# Mutating a nanobody against AerA

Target, AerA from Streptomycetaceae: MDNEVRHSVTRIWEDVLRLDDLAAGDNFFELGGHSLSASQVISRIRDSLQVEVSLAAFFEYPTIAELAHFVARQRALAHADGPRREKGEG

Starting nanobody (VHH): QVQLQESGGGLVQAGGSLRLSCAASGSILDQYFQGWYRQAPGKEREFVAAIEFFDLLFYRDSVKGRFTISRDNAKNTVYLQMNSLKPEDTAVYYCAAIRRKGRKSKFYWGQGTQVTVSS

A model of the two together, with the target as the first chain:
């Protein structure tokens, strides 16, 4: 269901951390990530996926799978609160 | 190699305070990340607070203003001062730390200390 989001998060992490072939279970901080690199990821997620992710959420959801699931959930909540009041357009 | 030991948990009434401690032994930590997580029965472990490089502080929104993380580098110890406790803060609290191992980092976890907040 959130394969698009997981793919995007994976690519963003690979770019920010300068790594390849990251797996869904990889932990950002065990890969050498820290608050500064997390901030870069947060900015890219905001720009590409229109989801605001706090640093606290990064510490809570430190694997690709966990963060992607959180981001997908936040996207669903943002669409529920957005201009879509009726089917088709909102 | 690295062992983290929590202490300071217990039973407290709502509105009360507790101070948790996490002492590290075996090796000196690199001080890149030290933090607290908690897990209530039937729930997933959740982030509480962290202190990072240069004493940067991070808090879960629900504990901001009530909890304070700090550390004493000379004692290799991290603290969590918990004020204005609520029943929803009831959980096992775990200390976590990251230590650099070569070019990679590894998370270390303590055994946990129970915090119970009664209404």
């Amino acid at each position: 269901m959130d394969n698009e989001v997981r793919h995007s998060v994976t690519r963003i992490w690979e770019d920010v951390l300068r790594l390849d072939d990251l797996a869904a279970g990889d932990n950002f901080f065990e890969l050498g990530g820290h608050s500064l690199s997390a901030s870069q990821v947060i900015s890219r997620i905001r720009d590409s996926l229109q989801v605001e992710v706090s640093l606290a959420a990064f510490f809570e959801y430190p694997t690709i799978a966990e963060l992607a699931h959180f981001v997908a959930r936040q996207r669903a909540l943002a669409h529920a609160d957005g201009p879509r009041r009726e089917k088709g357009e909102g | 190699q690295v062992q983290l030991q929590e202490s300071g948990g217990g039973l407290v009434q709502a509105g009360g305070s507790l101070r948790l401690s996490c002492a590290a032994s075996g090796s000196i930590l690199d001080q890149y990340f030290q933090g607290w997580y908690r897990q209530a029965p039937g729930k997933e472990r959740e982030f509480v607070a962290a202190i990072e490089f240069f004493d940067l502080l991070f808090y879960r929104d629900s504990v901001k203003g009530r909890f304070t993380i700090s550390r004493d580098n000379a004692k290799n110890t991290v603290y969590l001062q918990m004020n204005s406790l609520k029943p929803e803060d009831t959980a096992v609290y775990y200390c976590a730390a990251i230590r650099r191992k070569g070019r990679k980092s590894k998370f270390y976890w303590g055994q946990g200390t129970q915090v119970t907040v009664s209404s």

Residues are numbered sequentially along each chain, not by an antibody scheme. All structures and binding outcomes here are computed predictions rather than measurements.

The site spans helices and loops. Binder F33, F47 and F58 surround target F59, whose backbone accepts a hydrogen bond from binder Y37. Target E60 forms a salt bridge with binder R60 but also lies near the like-charged binder E46. Binder E52 hydrogen-bonds to target S35, and CDR3 meets target N27, F29 and E30. The starting design serves as the current lead until a variant improves on it.

## Trial 1: F33L, Y59G, S105A, F107P

The predicted verdict is a large loss. In the lead, binder F33 rests on target F59 and the backbone of binder F107 hydrogen-bonds to target E30. The variant has no reliable pose. Proline cannot donate a backbone hydrogen bond, which may contribute.

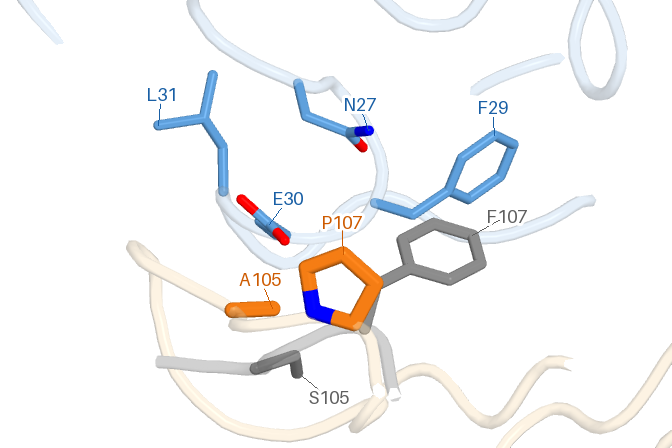
F107P and S105A overlaid on the lead's pose near target N27, F29 and E30, with old side chains gray, new ones orange and target residues blue. In every panel, a dashed line is a polar contact in that particular model; some don't hold up in repeat predictions, and the text doesn't count them.

## Trial 2: I98R, S105D

This variant is predicted to bind far less tightly than the current lead. Binder I98 lies against target F29, and binder S105 grazes target F29 and E30. No convincing complex emerges, perhaps because arginine crowds the ring while aspartate repels the glutamate.

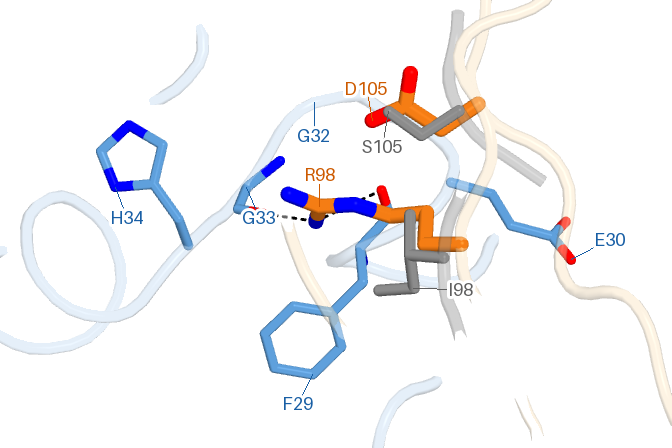
I98R and S105D beside target F29, E30 and H34.

## Trial 3: F33K, Y59S, F107K

With these mutations, computed affinity falls sharply. Lysines replace the rings that contact target F59 (binder F33) and target N27 and E30 (binder F107). Lost hydrophobic packing is a plausible cause, though the variant cannot be placed reliably.

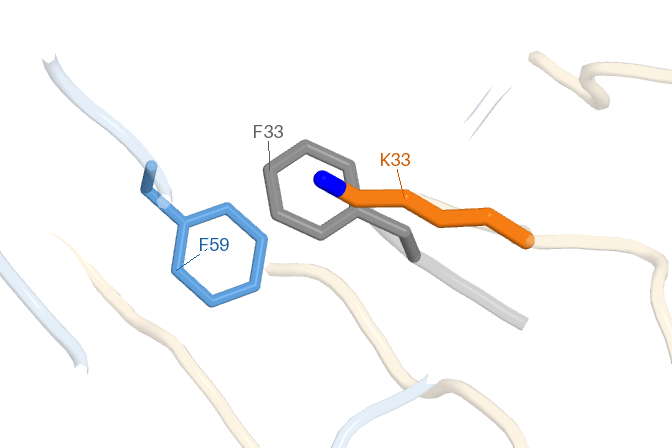
F33K next to target F59.

## Trial 4: E52S, F58W, K104H

The modelled result is a large loss. Binder E52 hydrogen-bonds to both the backbone and side chain of target S35, while binder F58 covers target S35, L55 and F59. Serine may be too short or tryptophan too bulky, but there is no dependable pose to check.

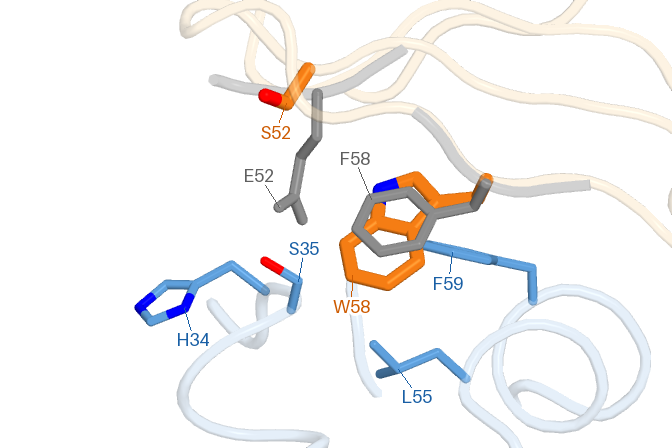
F58W and E52S overlaid on the lead's pose near target S35, L55 and F59.

## Trial 5: A50D, I98W

This pair is expected to bind much more weakly than the current lead, and its placement is unresolved. Binder A50 just reaches target F59, so aspartate could bury a charge there. Tryptophan may also overfill the space between binder position 98 and target F29.

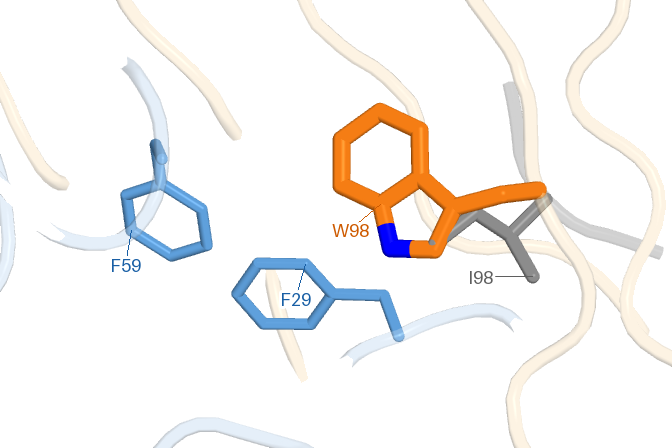
I98W overlaid on the lead's pose with target F29 and F59.

## Trial 6: E52D, F58Y, R100L, F107L

Predicted affinity drops steeply with this set. Three fairly conservative swaps alter the residues facing target S35, F59 and E30 at once, while binder R100 has no steady contact to lose. The variant finds no clear pose, and the contacts do not explain why.

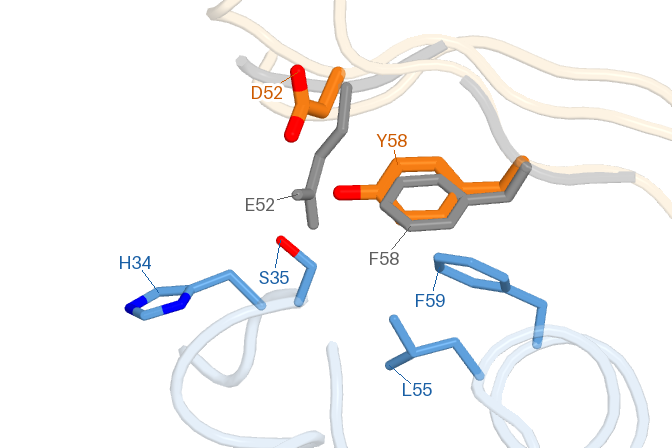
F58Y and E52D overlaid on the lead's pose near target S35, L55 and F59.

## Trial 7: F58P, I98R, K106N

The computed verdict is a heavy loss, with no settled binding mode. Proline removes the binder ring covering target L55 and F59 and may distort its strand. Arginine again replaces the isoleucine beside target F29, and binder K106 gives up only a marginal contact with target E30.

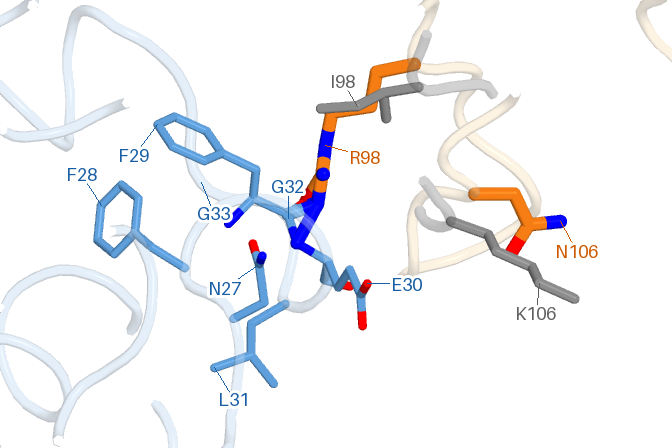
I98R and K106N beside target N27, F29 and E30.

## Trial 8: A50W, E52Q, K104N

The variant is modelled as binding far less tightly than the current lead. Binder A50 is already within reach of target F59, so tryptophan could clash. Glutamine removes the charge from the hydrogen-bond partner of target S35. Without a trustworthy pose, either cause is conjecture.

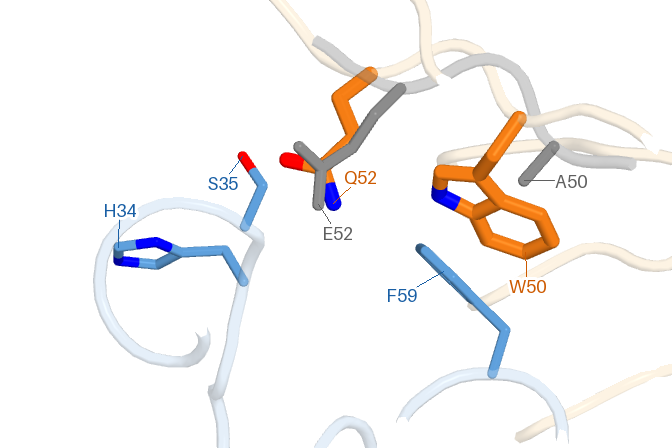
E52Q and A50W near target H34, S35 and F59.

## Trial 9: E52S, K104H, K106H, F107N

With these mutations, expected affinity falls a long way and the pose becomes uncertain. The binder's reach toward target S35 shortens, and a small amide replaces the ring against target N27 and E30. Two parts of the interface probably weaken together.

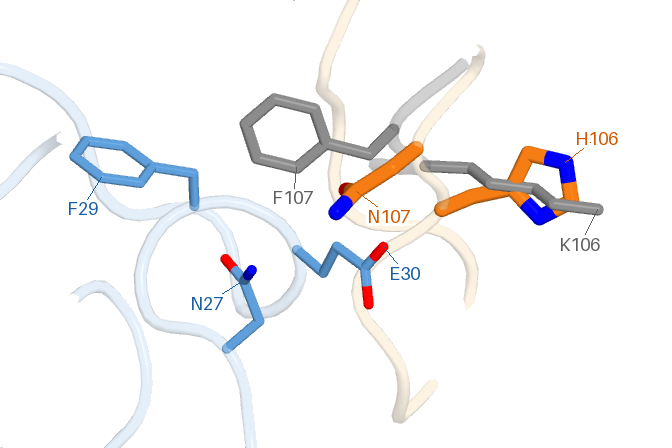
F107N and K106H overlaid on the lead's pose near target N27, F29 and E30.

## Trial 10: F33W, F58Y, I98N, S105G

The predicted verdict is a large gain, and all four mutations enter the current lead. Binder W33 spans target F29 and F59, where phenylalanine reaches only F59. Binder G105 turns a glancing contact into a backbone-to-backbone hydrogen bond with target E30, perhaps through glycine's flexibility. Binder Y58 keeps target L55 and F59 but leaves S35, and binder N98 stays on target F29.

Elsewhere, binder K104 now meets target L31, and binder E46 no longer sits near target E60. No single mutation can take the credit.

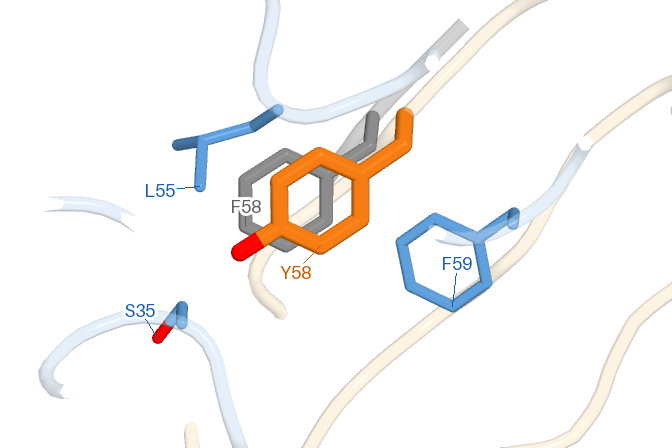
F58Y with target S35, L55 and F59.

## Trial 11: W33Y, A50L, Y58H, Y59F

This variant is predicted to bind much less tightly than the current lead. Binder W33, A50 and Y58 all press against target F59, and replacing them leaves no credible pose. Smaller rings at 33 and 58 and extra bulk at 50 may spoil that fit.

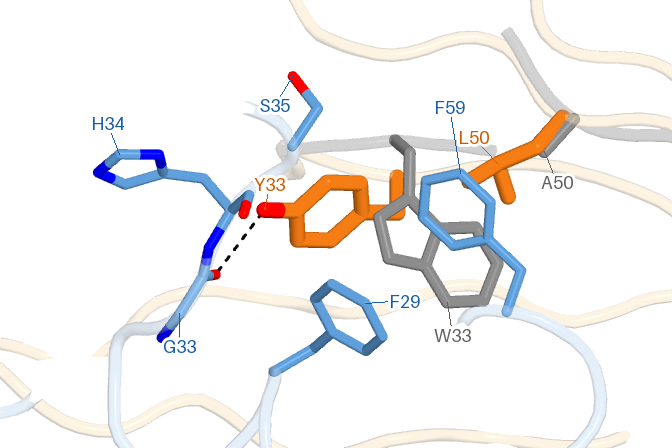
W33Y and A50L near target F29, S35 and F59.

## Trial 12: Y32T, W33Y, A50D

Computed affinity falls sharply, and the complex is poorly defined. Binder Y32 only brushes target G32. Likelier causes are the loss of the tryptophan bridging target F29 and F59 and a new charge against the latter.

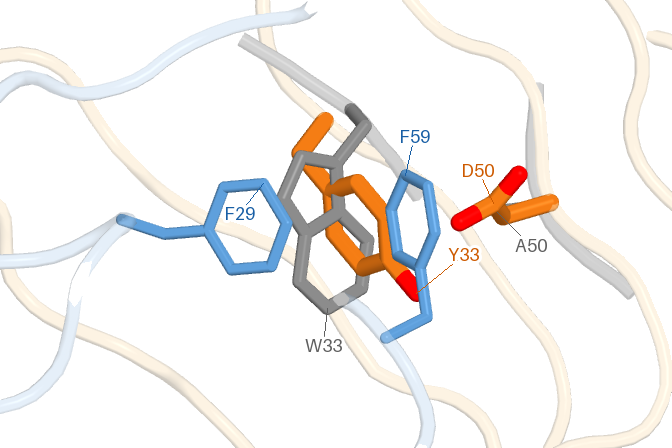
W33Y and A50D overlaid on the lead's pose with target F29 and F59.

## Trial 13: F53L, N98I, K104Y, G105K

The modelled verdict is a large loss, without a reliable pose. In the lead, binder F53, N98 and K104 contact target H34, F29 and L31 respectively. Replacing binder G105 may also disfavor the backbone shape that bonds to target E30. N98I simply restores the starting residue.

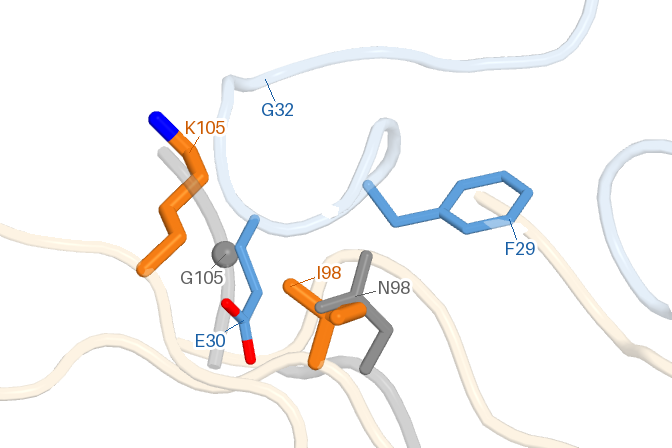
G105K and N98I beside target F29, E30 and G32.

## Trial 14: Y32L, E52D, F107I

This variant is predicted to bind more tightly and becomes the current lead. Binder I107 keeps target F29 and E30 but releases N27, and the faint contact of binder position 32 shifts from target G32 to G33. The shorter binder D52 loses the hydrogen bonds to target S35, and binder F53 leaves target H34. These mostly reduced contacts do not explain the gain.

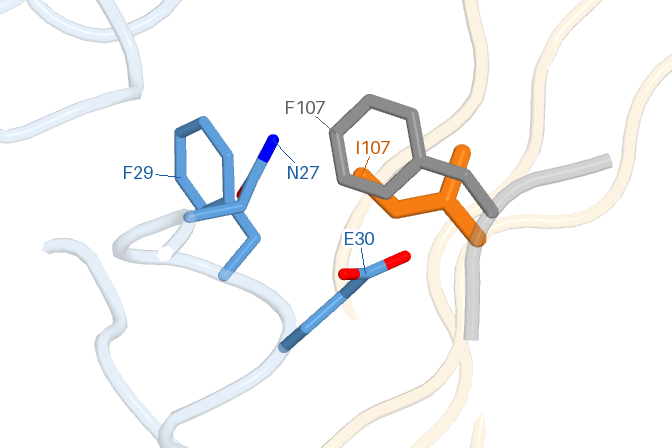
F107I with target N27, F29 and E30.

## Trial 15: F54L, Y58L

With this pair, predicted affinity rises, and both mutations join the current lead. Binder L54 settles against target L36, whereas phenylalanine only skims target S35. Binder L58 retains target L55 and F59, and binder F53 gains target H34 and L36. The smaller leucines may let CDR2 sit more snugly.

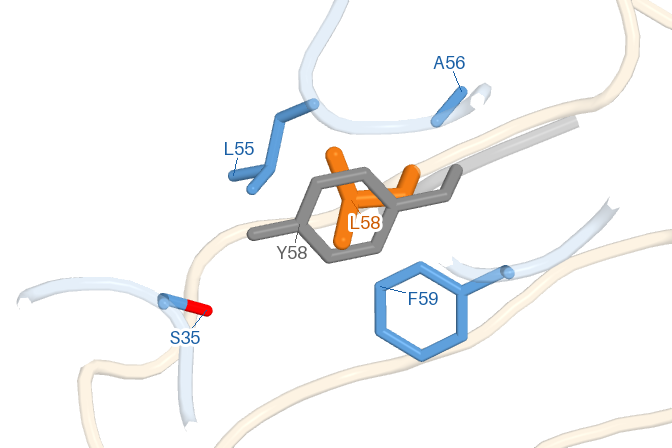
Y58L near target S35, L55, A56 and F59.

## Trial 16: L54T, I107Q

The computed verdict is a large loss, so the current lead stands. Binder T54 loses target L36 and only grazes S35. Binder Q107 trades packing against target F29 and E30 for faint contact with N27 and E30. Both polar replacements appear to sacrifice hydrophobic contact.

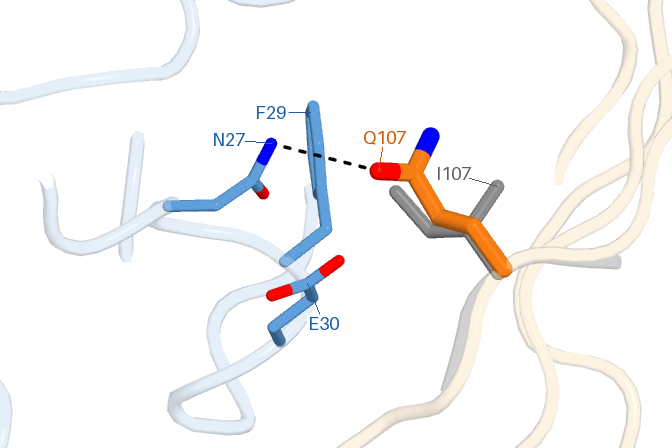
I107Q beside target N27, F29 and E30.

## Combined mutations: Y32L, F33W, E52D, F54L, F58L, I98N, S105G, F107I

The best design comes from trial 15. It has a confidently modelled interface and is predicted to bind far better than the start.

Final sequence: QVQLQESGGGLVQAGGSLRLSCAASGSILDQLWQGWYRQAPGKEREFVAAIDFLDLLLYRDSVKGRFTISRDNAKNTVYLQMNSLKPEDTAVYYCAANRRKGRKGKIYWGQGTQVTVSS

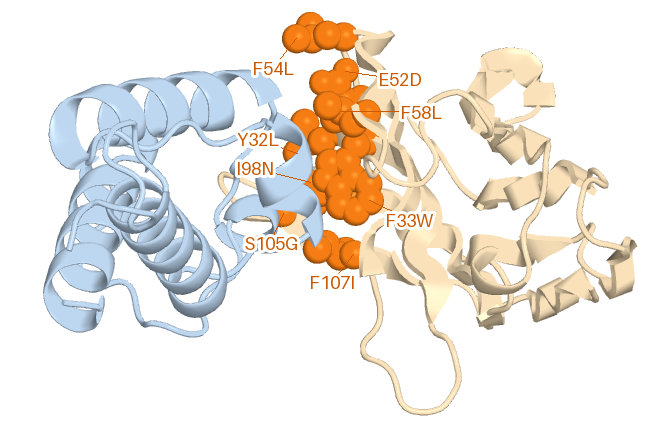
The final complex, with the target pale blue, the binder pale orange and side chains that differ from the start as orange spheres.

## What AerA wants from a binder

The predictions favor a hydrophobic cradle for target F59, built from binder W33, Y37, F47, A50 and L58, with the tryptophan also reaching target F29. Nonpolar side chains extend it: binder L32, F53 and L54 cover the patch at target H34 and L36, and binder I107 lies against target F29 and E30.

The favored polar contacts are the salt bridge from binder R60 to target E60 and the hydrogen bonds from binder Y37 and G105 to the backbone of target F59 and E30 respectively. In the final model, binder D52 also hydrogen-bonds to target S35, and binder K104 rests on target L31.

The predictions disfavor bulk or charge at binder position 50, leucine, lysine or tyrosine at 33, arginine or tryptophan at 98, polar residues at 54 or 107, and proline at 58 or 107. Every trial combines mutations, so these preferences are inferences rather than isolated effects.